Student: A proline on one strand of this Vibrio lipoprotein-related protein sits against the starting nanobody's CDR2. Here are both chains, each numbered sequentially rather than by an antibody scheme.

Target: MKRWMSIGLGVMAIGLSGCQSNEMQAMDKGASREQSVISGKVMYRERIALPDTAVLNVKLEDVSLADAPAKVLSEVELPTLGKQVPLAFTLPYDSEQIIDNHRYGLRIKIVDGERLLFINDYHIGVINDPESTDYVEAILKSAK

Starting nanobody: EVQLVESGGGLVQAGGSLRLSCVASGITLDEIQNAWYRQPPGNERDWVATIIGDKTFYADSVKGRFTVSRDNAKNTLYLQMNSLEPEDTATYYCWDLFYEIWGQGTLVTVSS

A model of the two together, with the target as the first chain:
Amino acid sequence: MKRWMSIGLGVMAIGLSGCQSNEMQAMDKGASREQSVISGKVMYRERIALPDTAVLNVKLEDVSLADAPAKVLSEVELPTLGKQVPLAFTLPYDSEQIIDNHRYGLRIKIVDGERLLFINDYHIGVINDPESTDYVEAILKSAK
Amino acid sequence: EVQLVESGGGLVQAGGSLRLSCVASGITLDEIQNAWYRQPPGNERDWVATIIGDKTFYADSVKGRFTVSRDNAKNTLYLQMNSLEPEDTATYYCWDLFYEIWGQGTLVTVSS
């Protein structure tokens, strides 16, 4: 069974350990000009439990211009409600906003109210990235 | 036991409509994230629609024809499918992001 189909996309079988996909969809270039989704899992290595009120925030950003602020193309906020890492996410986005020679990445945070708990400290490339198009497994770091 | 059970699939002629239902048990569907996917015969599973809170998102191939909704009192996710085309033929699956579970699927066949 392909990794995509086993993990993030579910298995056709009965449920629990489903997976399928790859390649998804159309690929290529920027999810081919349609609305699309990025999926993934988020974790951290610290042995710290999340409070029930923690929220996973995932943003898709155009980070192509070094001298300009990143442009946010899509954002979701996903309450954790007592769930701990690994946390799943899916992030819909408008593929018509994708420009072929631009660089896109995810900004991923876990927050509790105004308090930042975890954030990615490295570039998480998606869409036009040669290693990851529409699925990522992210490891965050404590913000302290 | 946690389950999602889809129903409402069947055979329909092009131009027709169907309404799919996905009833959750053992969990409460809430405003986190639920989705519909479909798998055409011989192909991979494709995203169809997502609902997050009161916001909805659709694949271009179904936008304007399909509507996703949720009835929290009945713990049920719906997909209203109008103006069906033969290319909509697929097994349709309900997905819950929080519990990371799929339903068993319900087959929709659209004939010319």

Tutor: That is the target's Pro92. Every structure and binding change here is a model's prediction, not an observation. Each mutant is built on and compared with the incumbent, the best design so far.

Student: What does the nanobody's Phe98 to Gln do, in CDR3?

Tutor: Predicted affinity falls sharply. Phe98 lies against the target's Leu81 and Lys83, with a backbone hydrogen bond to the latter. The mutant has no reliable pose, perhaps because a polar amide suits leucine and lysine's hydrocarbon stem poorly.

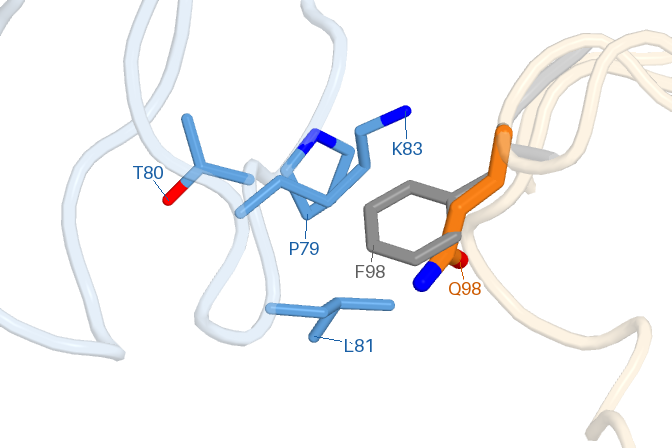
Phe98 to Gln near the target's Leu81 and Lys83, with the old side chain gray, the new one orange and target residues blue. Each close-up shows one of several predicted models, with close polar atoms joined by dashes; the description keeps to bonds found in a majority of the models.

Student: Ile52 to Val with Phe57 to Leu, in CDR2?

Tutor: That comes out far behind in the prediction. Both original side chains rest on the target's Pro92, and the mutant finds no dependable placement. Shrinking both may leave the proline too exposed.

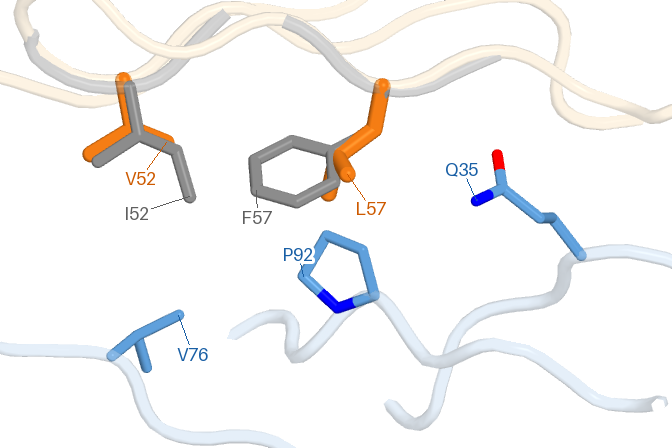
Ile52 to Val and Phe57 to Leu, overlaid on the earlier pose near the target's Val76 and Pro92.

Student: Tyr99 to Val, in CDR3?

Tutor: It is much less likely to bind, by the model, and its pose is uncertain. Tyr99 has no steady target contact, so contacts don't explain this.

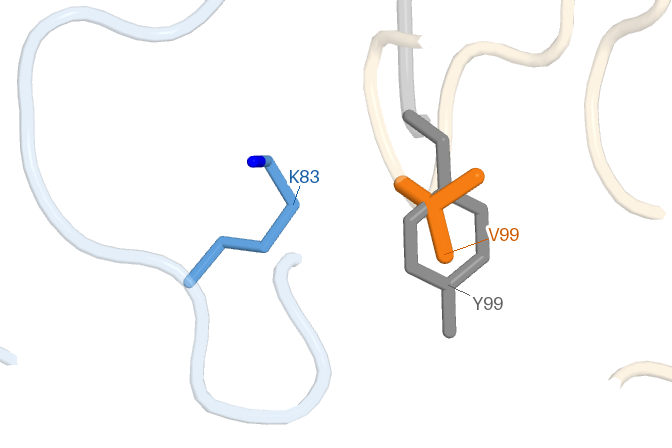
Tyr99 to Val near the target's Lys83.

Student: And Tyr99 to Trp?

Tutor: Predicted affinity falls. The pose moves, though neither ring touches the target consistently. Tyrosine may support the loop's shape better than a smaller or larger residue.

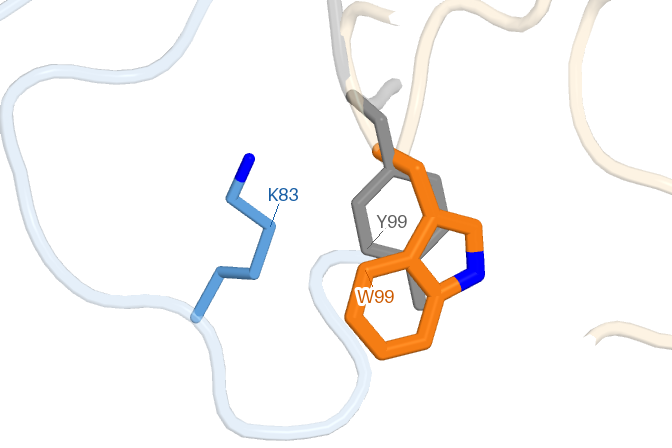
Tyr99 to Trp near the target's Lys83.

Student: Gln33 to Glu in CDR1, with Ile52 to Val?

Tutor: This mutant comes out ahead in the prediction and becomes the incumbent. Glu33 keeps a hydrogen bond to the target's Thr90, loses the one to its backbone and adds packing on Leu78. Val52 leaves Pro92 and grazes Val76, Glu77 and Leu78.

In the shifted pose, the nanobody's Asp60 meets the target's Glu96 and its Lys63 forms a salt bridge with Asp94, while its Glu100 loses one with Lys83. Neither mutation can take sole credit.

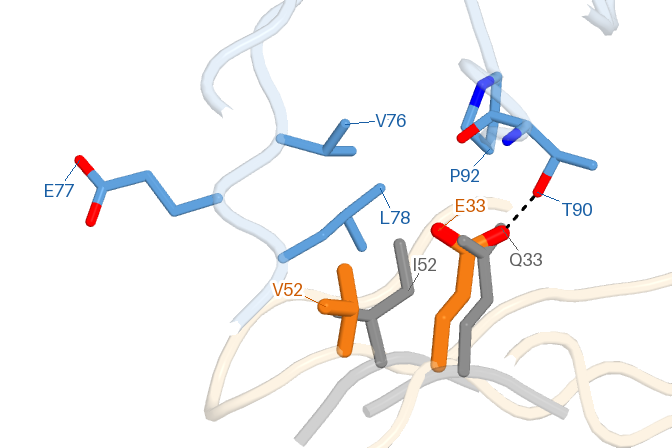
Gln33 to Glu and Ile52 to Val near the target's Val76, Leu78, Thr90 and Pro92.

Student: Phe57 to Trp?

Tutor: Predicted affinity rises, and Trp57 is carried forward. Phenylalanine now covers the target's Val76 and Pro92; tryptophan keeps both and reaches Tyr93. Its broader ring probably buries more of this nonpolar patch.

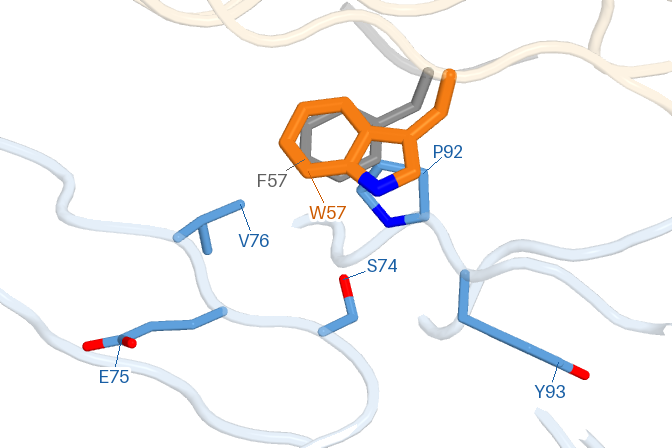
Phe57 to Trp near the target's Val76, Pro92 and Tyr93.

Student: Thr50 to Ser in CDR2, with Phe98 to Leu?

Tutor: The pair is far less likely to bind, by the model, and has no convincing pose. Thr50 sits on the target's Pro92, and Phe98 on Leu81 and Lys83. Both mutations remove carbon from packing positions, so either could matter.

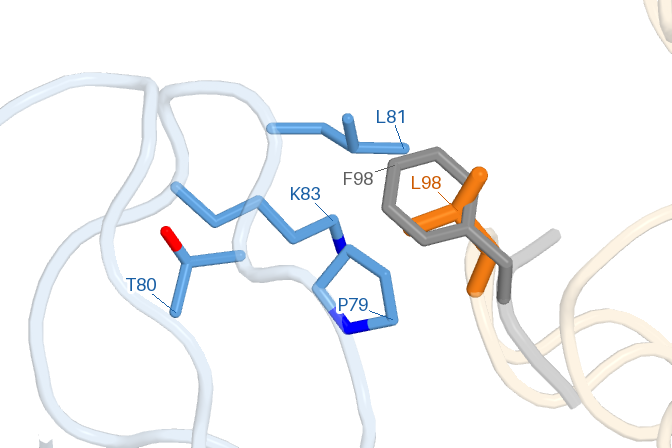
Phe98 to Leu, one of this mutant's mutations, near the target's Leu81 and Lys83.

Student: What about Phe98 to Leu alone?

Tutor: It comes out behind the incumbent in the prediction. Leucine still meets the target's Leu81 and Lys83, but the pose shifts and the backbone hydrogen bond goes. The pair's steeper drop suggests that losing Thr50's methyl group also costs something.

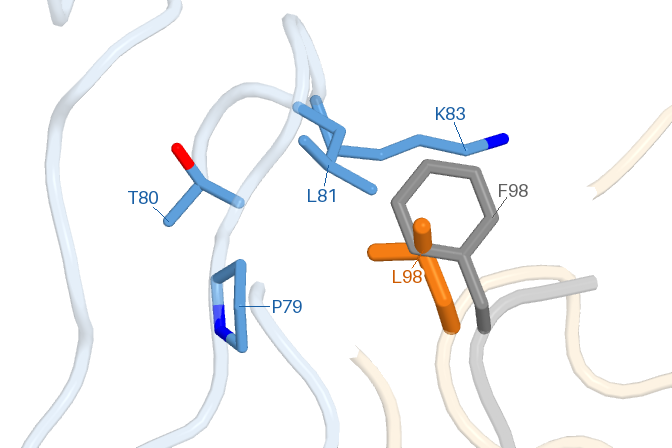
Phe98 to Leu by itself, near the target's Leu81 and Lys83.

Student: Ile32 to Leu, in CDR1?

Tutor: By the model, this is more likely to bind, making it the incumbent. Ile32 has no stable contact by now, whereas leucine brushes the target's Pro79 and Leu81. The nanobody resettles, and its Lys55 hydrogen-bonds to the backbone of the target's Glu75. That adjustment may matter more than leucine's light touch.

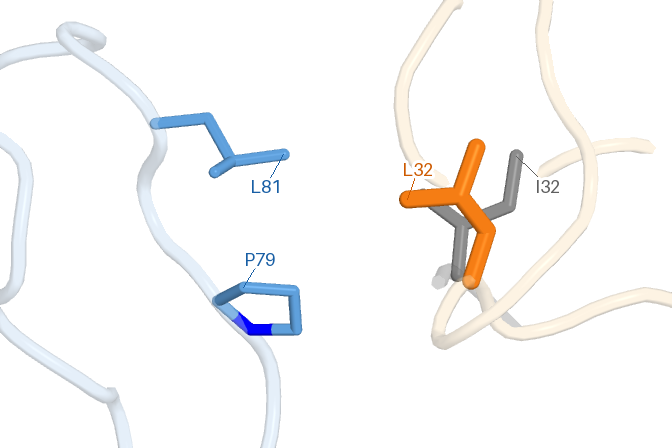
Ile32 to Leu near the target's Pro79 and Leu81, with the old binder overlaid on the new pose.

Student: Leu32 to Glu?

Tutor: Predicted affinity falls. The faint contacts with the target's Pro79 and Leu81 disappear, the pose moves, and the nanobody's Lys55 loses its hydrogen bond. A carboxylate probably gains little beside those nonpolar neighbors.

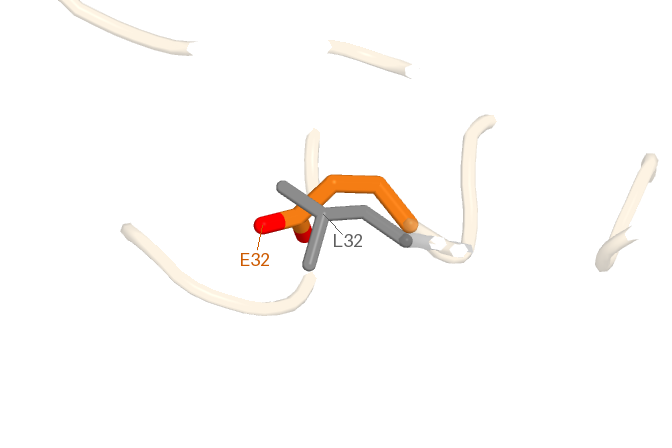
Leu32 to Glu, with the old binder overlaid on the new pose and no target residue close enough to draw.

Student: Val52 to Tyr with Trp57 to Phe?

Tutor: In the prediction, that lands far behind. Where valine only skims the target, Tyr52 presses on Val76 and hydrogen-bonds to Glu77's backbone. Phe57 keeps Pro92 but gives up Val76, Tyr93 and a hydrogen bond to Ser74. As the pose shifts, the nanobody's Glu100 gains contact with Ala88 and its Lys55 lets go of Glu75. The new contacts apparently cannot repay the losses.

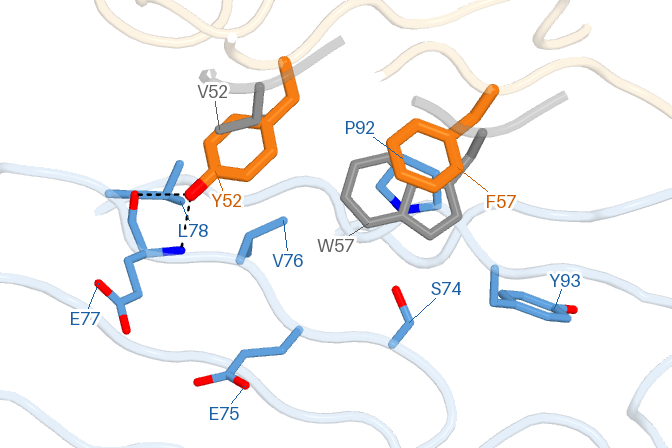
Val52 to Tyr and Trp57 to Phe near the target's Ser74, Val76, Glu77, Pro92 and Tyr93.

Student: Leu97 to Thr with Phe98 to Leu, both in CDR3?

Tutor: Predicted affinity rises, and both join the incumbent. Thr97 keeps the target's Ala88 and Phe89 but releases Leu78. Leu98 adds Thr80 to Leu81 and Lys83, without the backbone hydrogen bond.

The pose changes too. The nanobody's Glu33 gains contact with Leu78 and a hydrogen bond to Thr90's backbone, and its Tyr99 settles against Lys83. Its Trp57 loses the Ser74 bond, while its Asp60 moves clear of the like-charged Glu96. Leu98 alone lowers predicted affinity in an earlier incumbent, so its value seems to depend on context, perhaps on a smaller neighbor.

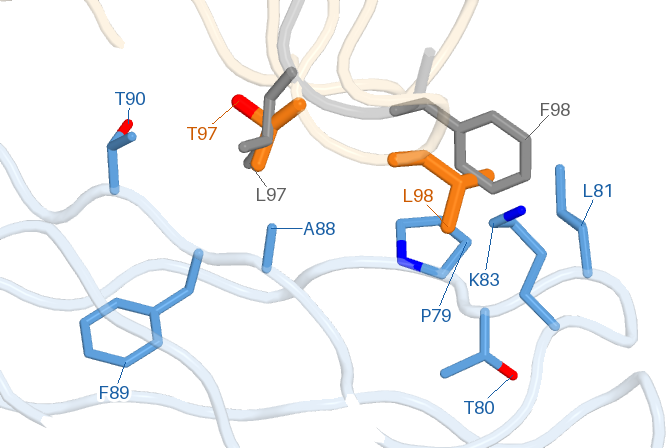
Leu97 to Thr and Phe98 to Leu near the target's Thr80, Leu81, Lys83, Ala88 and Phe89.

Student: Thr97 to Ser?

Tutor: The model makes it less likely to bind. Threonine nestles against the target's Ala88 and Phe89, while serine only grazes Leu78 and Ala88. The missing methyl group probably supplies that packing.

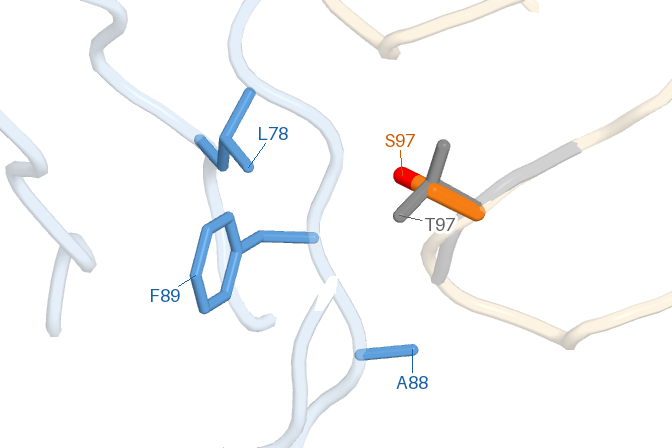
Thr97 to Ser near the target's Leu78, Ala88 and Phe89, with the old binder overlaid on the new pose.

Student: Val52 to Arg?

Tutor: Predicted affinity falls steeply, and no trustworthy pose emerges. Val52 now rests on the target's Leu78, where a long, charged side chain may not fit, even with acidic Glu75 and Glu77 nearby.

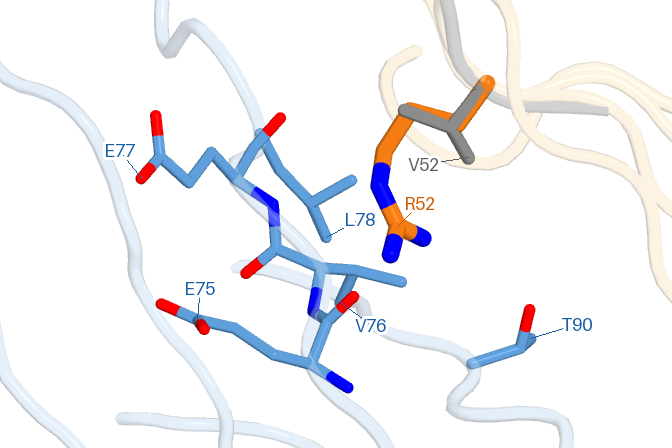
Val52 to Arg, overlaid on the earlier pose near the target's Glu75, Glu77 and Leu78.

Student: Glu33 to Gln with Trp57 to Phe?

Tutor: Together they come out behind in the prediction. In a shifted pose, Gln33 retains the packing on the target's Leu78 and Thr90 and the bond to Thr90's backbone, but not to its side chain. Phe57 holds Pro92 and loses Val76. Either loss could contribute.

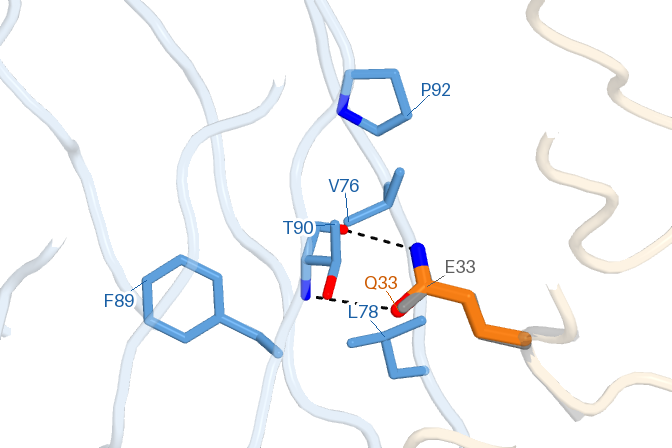
Glu33 to Gln, one of this mutant's mutations, near the target's Leu78 and Thr90, with the old binder overlaid on the new pose.

Student: Glu33 to Arg?

Tutor: That is much less likely to bind, by the model, with no settled pose. Glutamate can accept hydrogen bonds from both the hydroxyl and the backbone of the target's Thr90. Arginine is a bulkier donor and probably cannot reproduce that arrangement.

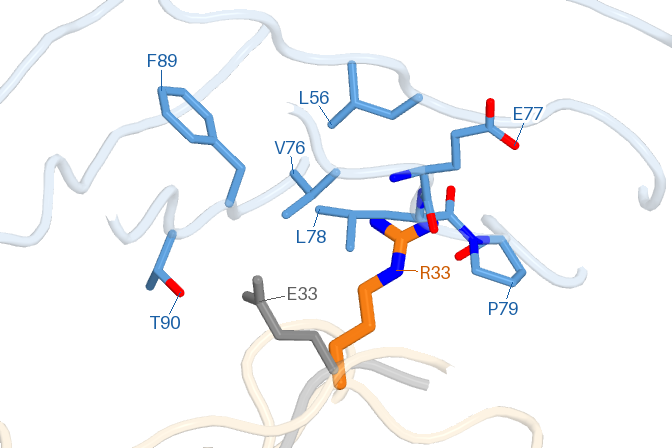
Glu33 to Arg, overlaid on the earlier pose near the target's Leu78 and Thr90.

Student: Glu33 to Asp, with Glu100 to Gln in CDR3?

Tutor: The mutant comes out well behind in the prediction and cannot be placed reliably. Aspartate may be too short to reach the target's Thr90. Glu100 touches the target's Ala88 and forms a salt bridge with Lys41, which neutral glutamine cannot make. The two effects cannot be separated here.

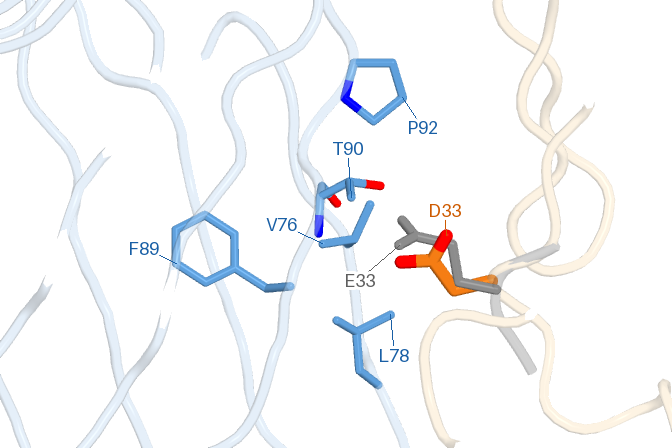
Glu33 to Asp, one of this mutant's mutations, overlaid on the earlier pose near the target's Leu78 and Thr90.

Student: Thr50 to Met with Trp57 to His?

Tutor: Predicted affinity falls. Met50 keeps the target's Pro92 and adds Thr90, while His57 keeps Pro92 but loses Val76. The pose shifts, and the nanobody's Trp47 leaves Pro92. Thinner coverage of this patch may outweigh methionine's extra reach.

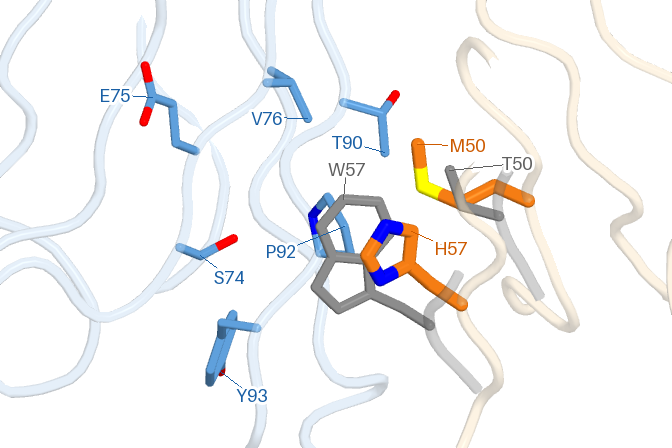
Thr50 to Met and Trp57 to His near the target's Val76, Thr90 and Pro92.

Student: Which design is best overall?

Tutor: The incumbent carrying Ile32 to Leu, Gln33 to Glu, Ile52 to Val, Phe57 to Trp, Leu97 to Thr and Phe98 to Leu. It comes out far ahead of the start in the prediction, with a confidently modelled interface.

Its sequence: EVQLVESGGGLVQAGGSLRLSCVASGITLDELENAWYRQPPGNERDWVATIVGDKTWYADSVKGRFTVSRDNAKNTLYLQMNSLEPEDTATYYCWDTLYEIWGQGTLVTVSS

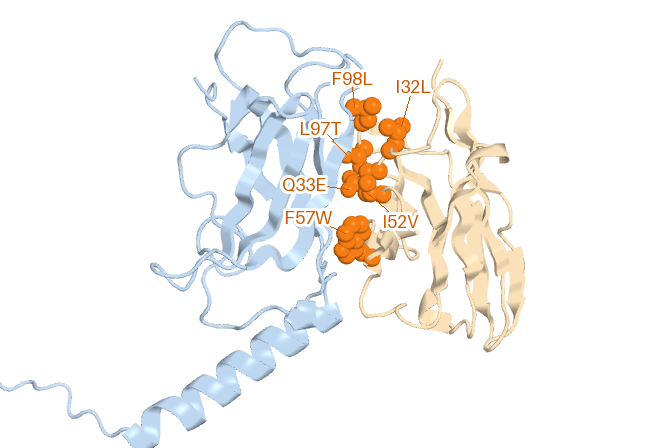
The whole final complex, with the target pale blue, the nanobody pale orange and side chains that differ from the start as orange spheres.

Student: So what does this target want from a binder?

Tutor: The predictions favor nonpolar cover over its Pro92 and Val76: the nanobody's broad Trp57 spans both, with Thr50 and framework Trp47 also on the proline. Beside that, they favor compact Val52 on the target's Leu78, and Glu33, an acceptor long enough to bond with Thr90.

In CDR3, they favor Thr97 against the target's Ala88 and Phe89, paired with hydrophobic Leu98 on Thr80, Leu81 and Lys83, and tyrosine kept at 99. Leucine is preferred at the edge, at position 32. The nanobody's Glu100 and Lys63 supply modelled salt bridges to Lys41 and Asp94, though neither is tested alone.

The predictions argue against arginine at nanobody positions 33 or 52, glutamate at 32, serine at 97, glutamine at 98, and valine or tryptophan at 99. They also disfavor a smaller ring at 57 and, less directly, serine at 50.